# A nanobody against a cyanobacterial Tox-PL-2 protein

The target was a Tox-PL-2 domain-containing protein from Cyanobacteriota, and the sequence used may be a single domain of it. Its binding site spanned helix, strand and loop, mixing charged side chains with hydrophobic patches and accessible backbone.

Target sequence: MGSLSREEIYQALGNISIQFGNLECDKCAIALKSWSDGNGIEAKILKLRTKKRNDFFIISDRYGDSESITDNGIHYGVEVLGLVFDNLSPQGLPRDEWINDFSCRSGEFYLEELDNF

Starting nanobody: EVQLVESGGGVVQPGGSLRLSCAASGFTVRFRHLYWYRQAAGIERELIASISGEDDTEYVDSVKGRFTISRDNSENTMYLQMNSLRAEDTGLYYCARKLYTYGGPPRSYLYWGQGTLVTVSS

Here is the predicted structure of the unmutated complex.
Amino acid sequence: MGSLSREEIYQALGNISIQFGNLECDKCAIALKSWSDGNGIEAKILKLRTKKRNDFFIISDRYGDSESITDNGIHYGVEVLGLVFDNLSPQGLPRDEWINDFSCRSGEFYLEELDNF
Amino acid sequence: EVQLVESGGGVVQPGGSLRLSCAASGFTVRFRHLYWYRQAAGIERELIASISGEDDTEYVDSVKGRFTISRDNSENTMYLQMNSLRAEDTGLYYCARKLYTYGGPPRSYLYWGQGTLVTVSS
């Protein structure tokens, strides 16, 4: 069995992403990371957190502005081969597009790269 | 695609009023830091008003008390209410949004529309 192509990897990650709903970004990220690790594919966990600790709401342009996509000011994604995947859509986004999809009341985020949870 | 489209400019007498609109598409205005800039002939663009994601507003001294920035999330639009207009308010008015890059050192830049012309005739 040969290695997976880039397109096959992205399709698999998208298929995982659609299994998770709003407020399940951590479960989605765990699943994406586990699948990637199991296939020997480098994956970075991206943790987006509002700068102010009392700012618990994040709005996503992809999800719409009627409700927050988090209840604690934190959102996770997993970057594989230059695209970030999360529970909000099956298509990966370049990192800058992923970050700019989000807004919060304070207007600023911290971004952390994690090797694991 | 991100777009910002300004409208509402025109010709007005000193002491008059205008309301400018900045219609956004490709992103939601809710919780965004948004800005109004203006540019008179022969002068660099200057920041004149801003609204934070928490709806805190700030103004340069020359417009404070006369201009009001606001946003309407249901129309995905930012506004600038301009009252007691003066000849020195004449210029091209731009709305702007800050965008971020994280591909190297974190940095930001402004994205803005094509502007709407305000002329205060004496």
């Amino acid at each position: 069995m040969g290695s997976l192509s880039r397109e096959e990897i992205y399709q698999a990650l998208g298929n995982i992403s659609i299994q998770f709903g709003n407020l399940e970004c951590d479960k989605c990220a765990i699943a994406l990371k586990s699948w990637s690790d199991g296939n020997g594919i480098e994956a970075k966990i991206l943790k987006l957190r509002t700068k102010k600790r009392n700012d618990f709401f994040i709005i996503s342009d992809r999800y719409g502005d009627s409700e927050s996509i988090t209840d604690n000011g934190i959102h996770y994604g997993v970057e594989v081969l230059g695209l970030v995947f999360d529970n909000l859509s099956p298509q990966g986004l370049p990192r800058d597009e992923w970050i700019n999809d989000f807004s919060c009341r304070s207007g600023e985020f911290y971004l952390e790269e994690l090797d694991n949870f | 695609e991100v777009q910002l489209v300004e409208s509402g400019g025109g010709v007005v007498q000193p002491g008059g009023s205008l309301r400018l609109s900045c219609a956004a598409s490709g992103f939601t205005v809710r919780f965004r830091h948004l800005y109004w800039y203006r540019q008179a002939a022969g002068i660099e663009r200057e920041l004149i008003a801003s609204i934070s994601g928490e709806d805190d507003t700030e103004y340069v001294d020359s417009v404070k008390g006369r201009f009001t920035i606001s946003r309407d999330n249901s129309e995905n639009t930012m506004y600038l209410q301009m009252n007691s207009l003066r000849a020195e308010d004449t210029g091209l008015y731009y709305c702007a949004r800050k965008l971020y890059t994280y591909g190297g050192p974190p940095r930001s830049y402004l994205y803005w529309g094509q502007g709407t012309l305000v002329t205060v005739s004496s």

Residues are numbered sequentially along each chain, without an antibody numbering scheme. All the complexes were computer models, so every contact and outcome was predicted rather than measured. Each step mutated the working design, meaning the best binder so far, and was judged against it.

## CDR1 and its neighbors around target Asp61 and Asn100

Step 1 combined T28V and L99H, and the interface was predicted to become weaker. Binder Thr28 had hydrogen-bonded to target Asp65, while binder Leu99 had rested against target Asn100. Valine resembles threonine in shape but lacks its hydroxyl, and histidine is more polar than leucine. Either change could have been responsible, and the variant could not be placed reliably enough to read new contacts.

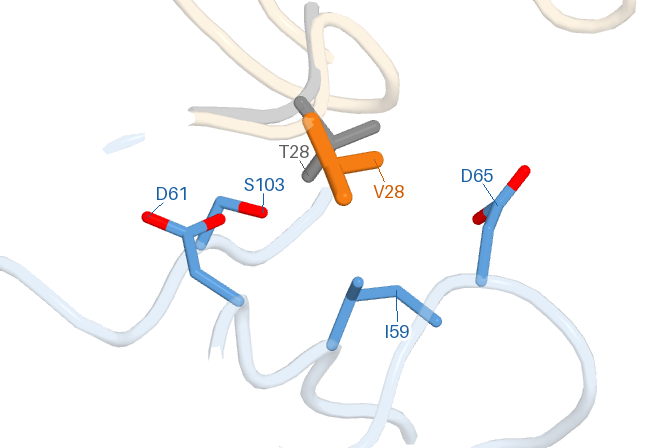
T28V near target Ile59, Asp61, Asp65 and Ser103, with the old side chain in gray, the new one in orange and target residues in blue. Each close-up shows one of several predicted models, with close polar atoms joined by dashes; some don't hold up in repeat predictions, and the text doesn't count them.

Step 2, R32Q, gave far weaker predicted binding than the working design. Binder Arg32 had formed a salt bridge with target Asp61 and hydrogen bonds to the backbone of target Asn100 and Phe102. Glutamine is shorter and neutral, so it probably could not tie those groups together, although its model was too uncertain to show this.

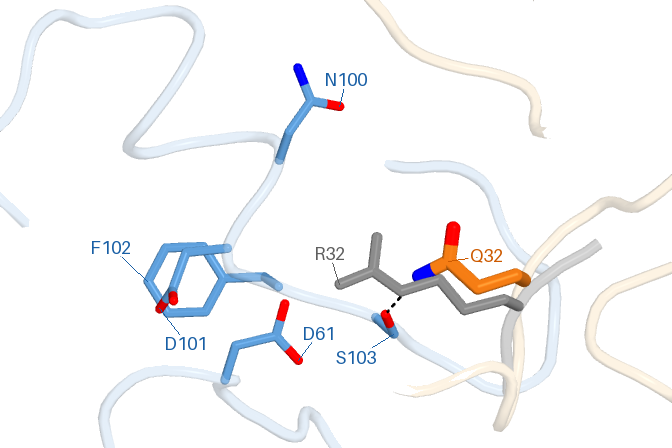
R32Q among target Asp61, Asn100, Asp101, Phe102 and Ser103.

In step 3, under F31Y and R32Y, predicted binding was severely impaired. Binder Phe31 had lain against target Ile59, Ser103, Cys104 and Arg105. No dependable complex emerged. Losing Arg32 might alone explain the result, so the added hydroxyl at position 31 could not be judged.

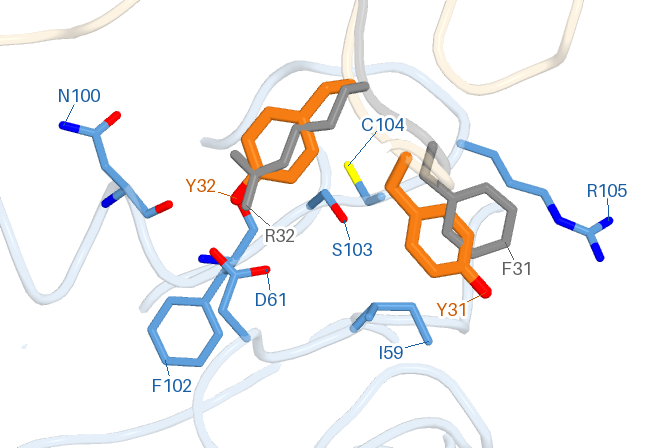
F31Y and R32Y, overlaid on the earlier pose, near target Ile59, Asp61, Ser103 and Arg105.

Step 4, G53L with Y100E, greatly weakened predicted binding. Binder Gly53 had grazed target Cys104 and Arg105, and the backbone of binder Tyr100 had hydrogen-bonded to target Asn100. Leucine may have crowded the interface, or glutamate may have brought unwelcome charge near target Glu108. With no trustworthy placement, both ideas remained guesses.

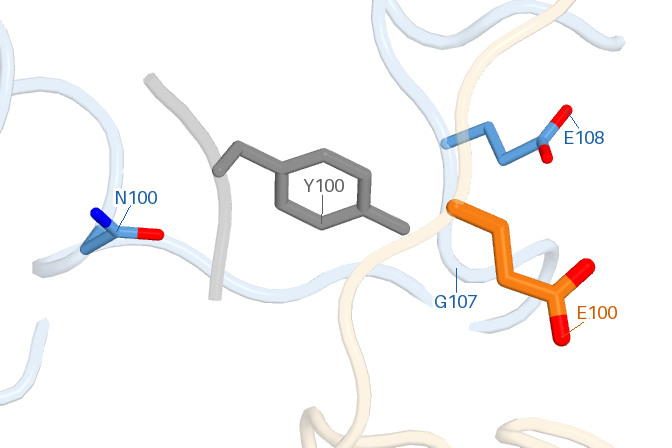
Y100E, overlaid on the earlier pose, near target Asn100, Gly107 and Glu108.

Under R32N in step 5, the interface was expected to become weaker, and its geometry was unresolved. Like glutamine, asparagine lacks the charge for a salt bridge with target Asp61 and has less reach than arginine. The contacts did not explain why the penalty was milder this time.

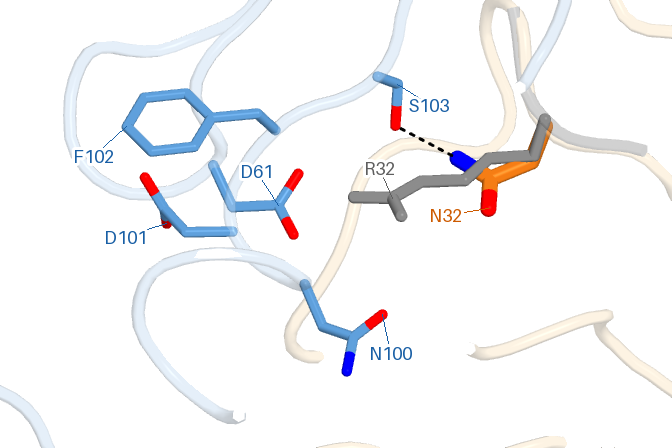
R32N beside target Asp61 and the stretch from Asn100 to Ser103.

## The three loops along target Asp96 to Arg105

Step 6 set E54Q against the working design, and computed binding was far weaker. Binder Glu54, in CDR2, had leaned on target Arg105, with a hydrogen bond joining their backbones. The variant found no convincing position. Because glutamine keeps nearly the same shape, the likely loss was the attraction between a negative side chain and that arginine.

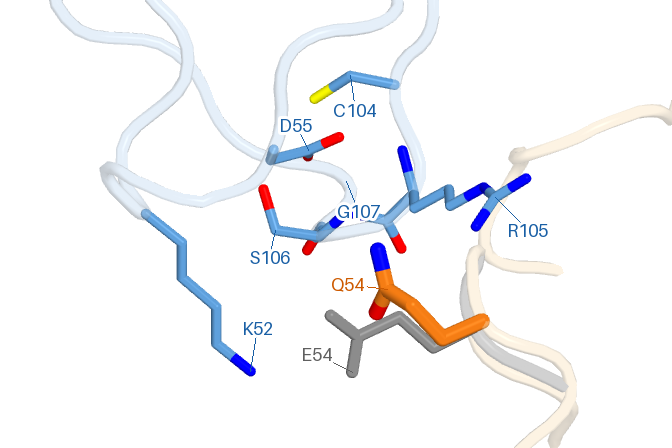
E54Q, overlaid on the earlier pose, near target Lys52, Asp55, Arg105 and Ser106.

With R30H and R32L in step 7, modelled binding was badly impaired. Binder Arg30 had reached to the backbone of target Asp65, which the shorter histidine might not manage, and leucine could supply none of Arg32's polar side-chain bonds. The new contacts were unknown. The result again fitted a need for Arg32, while leaving the cost of R30H open.

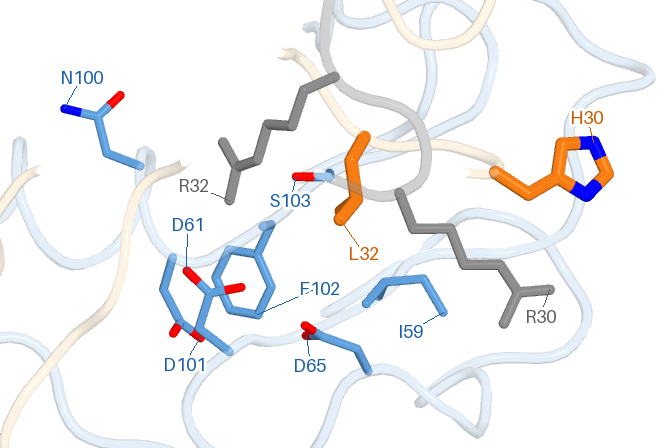
R30H and R32L near target Ile59, Asp61, Asp65, Asn100 and Ser103.

Step 8, R97K, weakened predicted binding. Binder Arg97, in CDR3, had donated a hydrogen bond to the backbone of target Asn100. Lysine retained the positive charge, yet the complex became uncertain, suggesting that arginine's length or its flat, hydrogen-bonding guanidinium group mattered too.

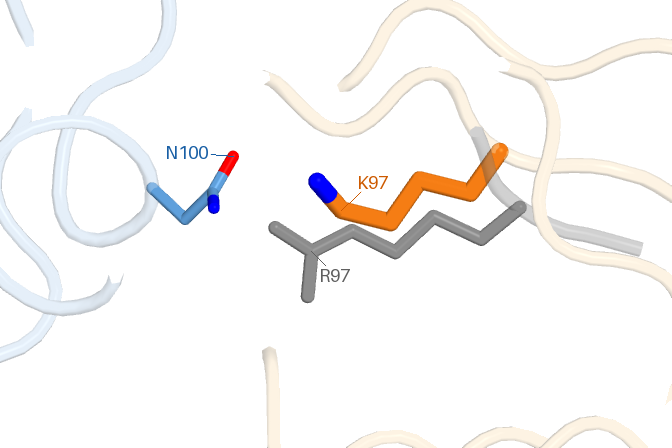
R97K next to target Asn100.

Step 9 introduced Y102W and G103F, under which the interface was predicted to weaken. Binder Tyr102 had nestled against target Ile99 and Leu111 while its backbone bonded to target Asp96, a residue that binder Gly103 only brushed. The larger rings may have been hard to fit side by side, but there was no reliable structure and neither mutation was tested alone. The starting sequence remained the working design.

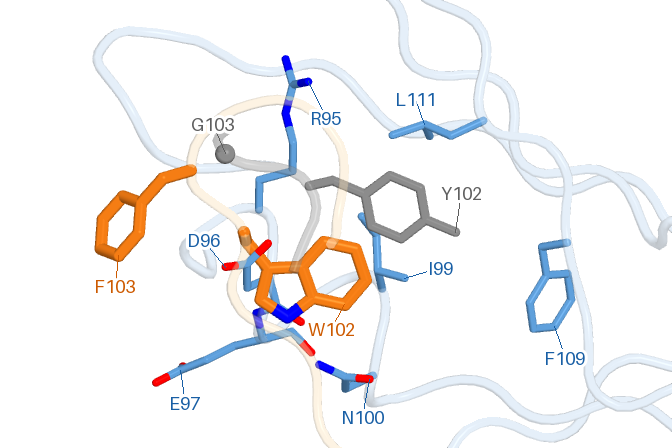
Y102W and G103F, overlaid on the earlier pose, near target Asp96, Ile99 and Leu111.

## The patch at target Ile59 and the helix at Asp96

Step 10, T28S with F31W, gave stronger predicted binding than the working design. Binder Ser28 preserved threonine's contacts with target Asp61 and Asp65, consistent with a hydroxyl being the useful feature. Binder Trp31 still touched target Ile59, Cys104 and Arg105, and exchanged Ser103 for Phe57 and Ile58. Broader hydrophobic packing plausibly helped, though the contributions could not be separated. Both mutations were carried forward.

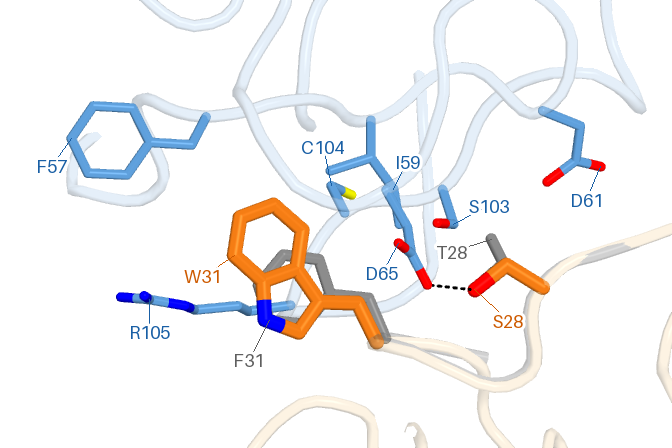
T28S and F31W near target Phe57, Ile59, Asp61, Asp65 and Arg105.

In step 11, predicted binding under G103I was improved. Binder Gly103 had made no lasting contact, whereas isoleucine settled against target Asp96. Elsewhere, binder Arg30 gained a salt bridge with target Asp65, and binder Trp31 lost touch with target Ile58. The branched side chain probably added contact surface and may have stiffened the loop. Ile103 joined the working design.

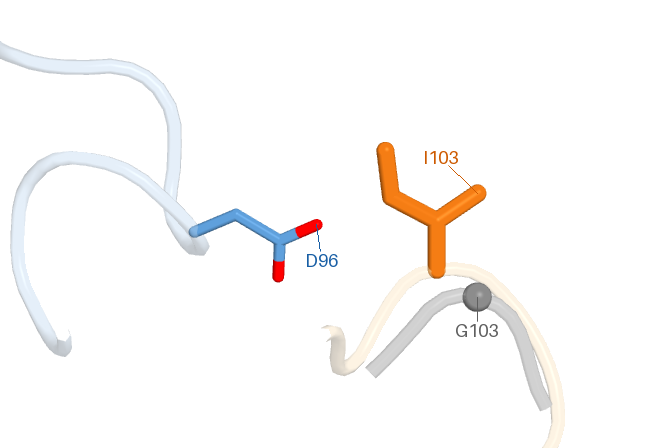
G103I beside target Asp96.

Step 12, R97D with Y102D, sharply weakened modelled binding and left no credible arrangement of the partners. An aspartate side chain could neither donate Arg97's hydrogen bond to the backbone of target Asn100 nor cover target Ile99 and Leu111 as tyrosine had. The added negative charges may also have been repelled by the target's acidic helix.

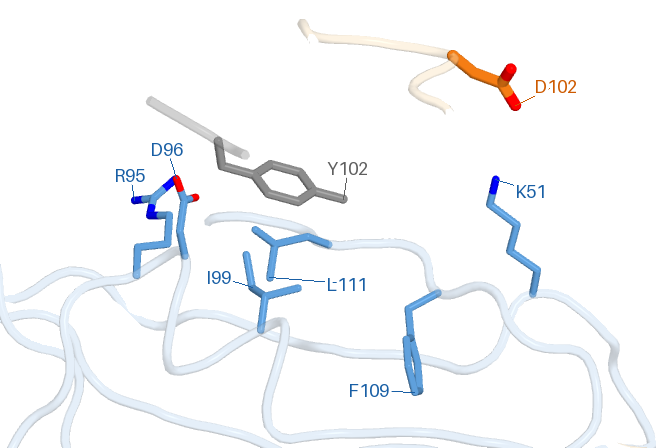
Y102D, overlaid on the earlier pose, near target Arg95, Asp96, Ile99 and Leu111.

## Target loop Arg105 to Gly107 and its surroundings

Under Y100I and G104N in step 13, the computed interface became weaker. Binder Ile100 kept the backbone hydrogen bond to target Asn100 but lost the bond that tyrosine had by then made to the backbone of target Gly107. Binder position 104 had no stable target contact before or after. The binder also lost its Arg30 salt bridge and Ile103 packing. The missing hydroxyl or an altered loop shape could have been to blame, and the pair was dropped.

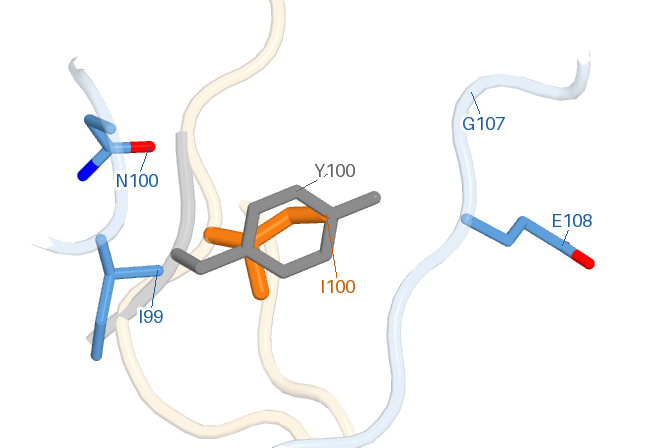
Y100I near target Ile99, Asn100, Gly107 and Glu108.

Step 14 paired W31F with H33N, and predicted binding was weaker than in the working design. Binder Phe31 regained target Ser103 but gave up Phe57. Binder His33 had pressed against target Ser106 and Gly107 and hydrogen-bonded to the Ser106 backbone, whereas asparagine hardly reached them. The binder's Arg30 salt bridge also disappeared. Shrinking both side chains may have loosened the fit, and neither mutation was kept.

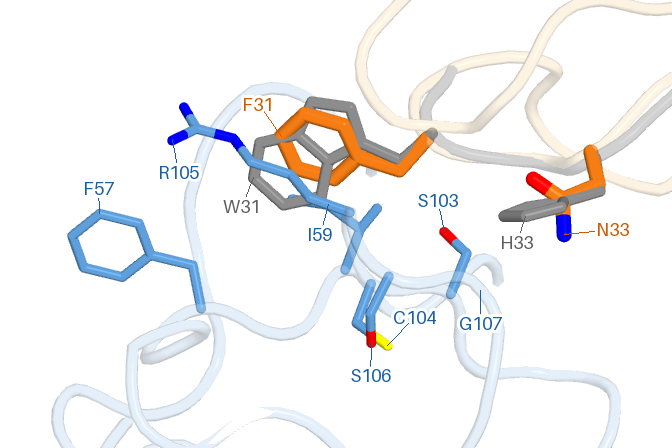
W31F and H33N near target Phe57, Ile59 and Ser103 through Gly107.

With W31Q and E54V in step 15, binding was predicted to be heavily impaired. Glutamine replaced an aromatic ring facing target Phe57 and Ile59, while valine removed the negative charge beside target Arg105. Both looked chemically mismatched, although the model was too doubtful to show how they sat. The working design was unchanged.

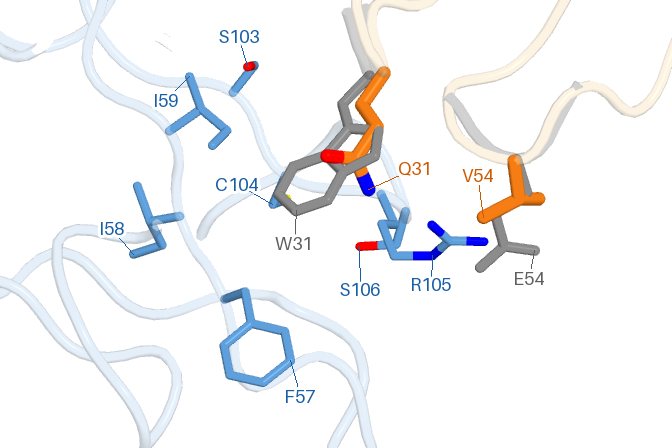
W31Q and E54V, overlaid on the earlier pose, near target Phe57, Ile59, Cys104 and Arg105.

Step 16, W31F with S52I, greatly improved predicted binding. This time binder Phe31 kept all of tryptophan's partners, including target Phe57, and added target Ser103. Binder position 52 made no persistent target contact as either serine or isoleucine, but nearby Glu54 gained a salt bridge and a backbone hydrogen bond with target Arg105. In exchange, the binder lost the Arg30 salt bridge and the hydrogen bonds from His33 and Tyr100 to the target loop.

Since W31F had fared worse alongside H33N, one reading was that Ile52 helped indirectly by shaping CDR2. S52I was never tried alone, however, so the gain belonged to the pair, and both were carried forward.

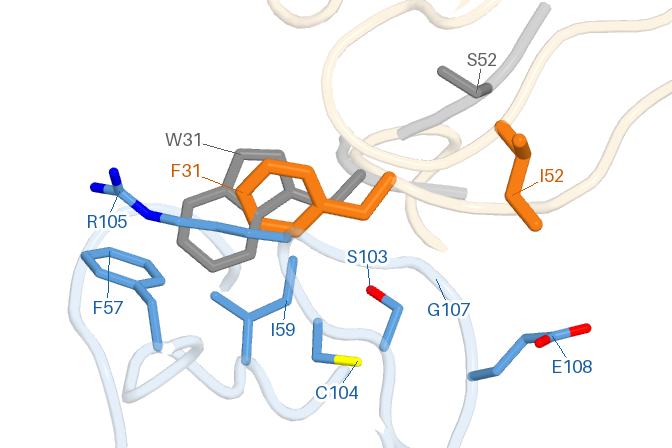
W31F and S52I near target Phe57, Ile59, Ser103, Arg105 and Glu108.

Under R107S in step 17, the predicted interface became neither clearly stronger nor weaker. Neither arginine nor serine at binder position 107 engaged the target consistently, which probably explained the tolerance. The working design kept Arg107.

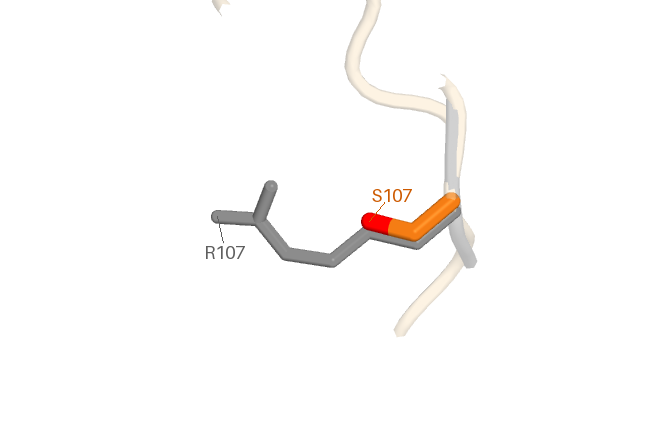
R107S, with no target residue near enough to be drawn.

Step 18, F31Q, gave far weaker predicted binding than the working design. Binder Phe31 had covered target Phe57, Ile59 and Ser103 through Arg105, and the glutamine variant had no well-defined placement. This lone mutation suggested that a flexible, polar side chain could not replace a ring on that largely hydrophobic patch. Phe31 stayed.

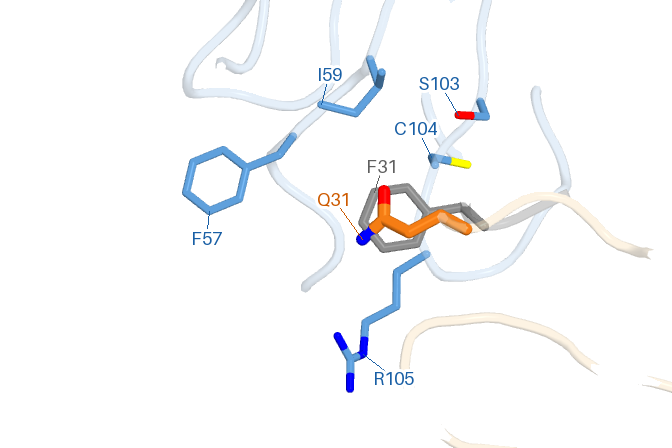
F31Q among target Phe57, Ile59, Ser103, Cys104 and Arg105.

## The whole interface

The best design overall came from step 16. It differed from the start by T28S, S52I and G103I, with position 31 back at phenylalanine. Its predicted binding was far better than that of the starting nanobody, and its interface was modelled with confidence.

Final nanobody: EVQLVESGGGVVQPGGSLRLSCAASGFSVRFRHLYWYRQAAGIERELIASIIGEDDTEYVDSVKGRFTISRDNSENTMYLQMNSLRAEDTGLYYCARKLYTYIGPPRSYLYWGQGTLVTVSS

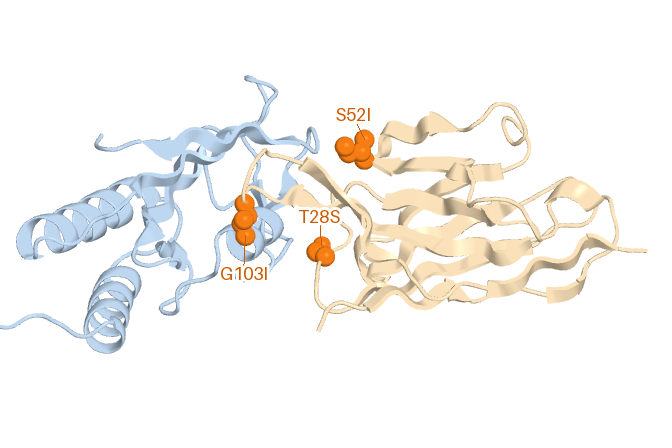
The final complex, with the target in pale blue, the binder in pale orange and the side chains changed from the start as orange spheres.

The predictions favored a binder with Arg32 linking target Asp61 to the backbone of Asn100 through Phe102, Arg97 bonding to the backbone of target Asn100, and negatively charged Glu54 beside target Arg105. They also favored phenylalanine or tryptophan at binder position 31, over target Phe57 and Ile59. Single mutations supported the importance of each of these positions, as well as the benefit of binder Ile103 against target Asp96.

Paired mutations gave more tentative support to a small hydroxyl side chain at binder position 28, histidine at 33, isoleucine at 52 and tyrosines at 100 and 102. The changes to avoid, according to the models, were neutral replacements for Arg32 or Glu54, glutamine at 31, even lysine at 97, and probably acidic residues at the CDR3 positions facing the target's helix.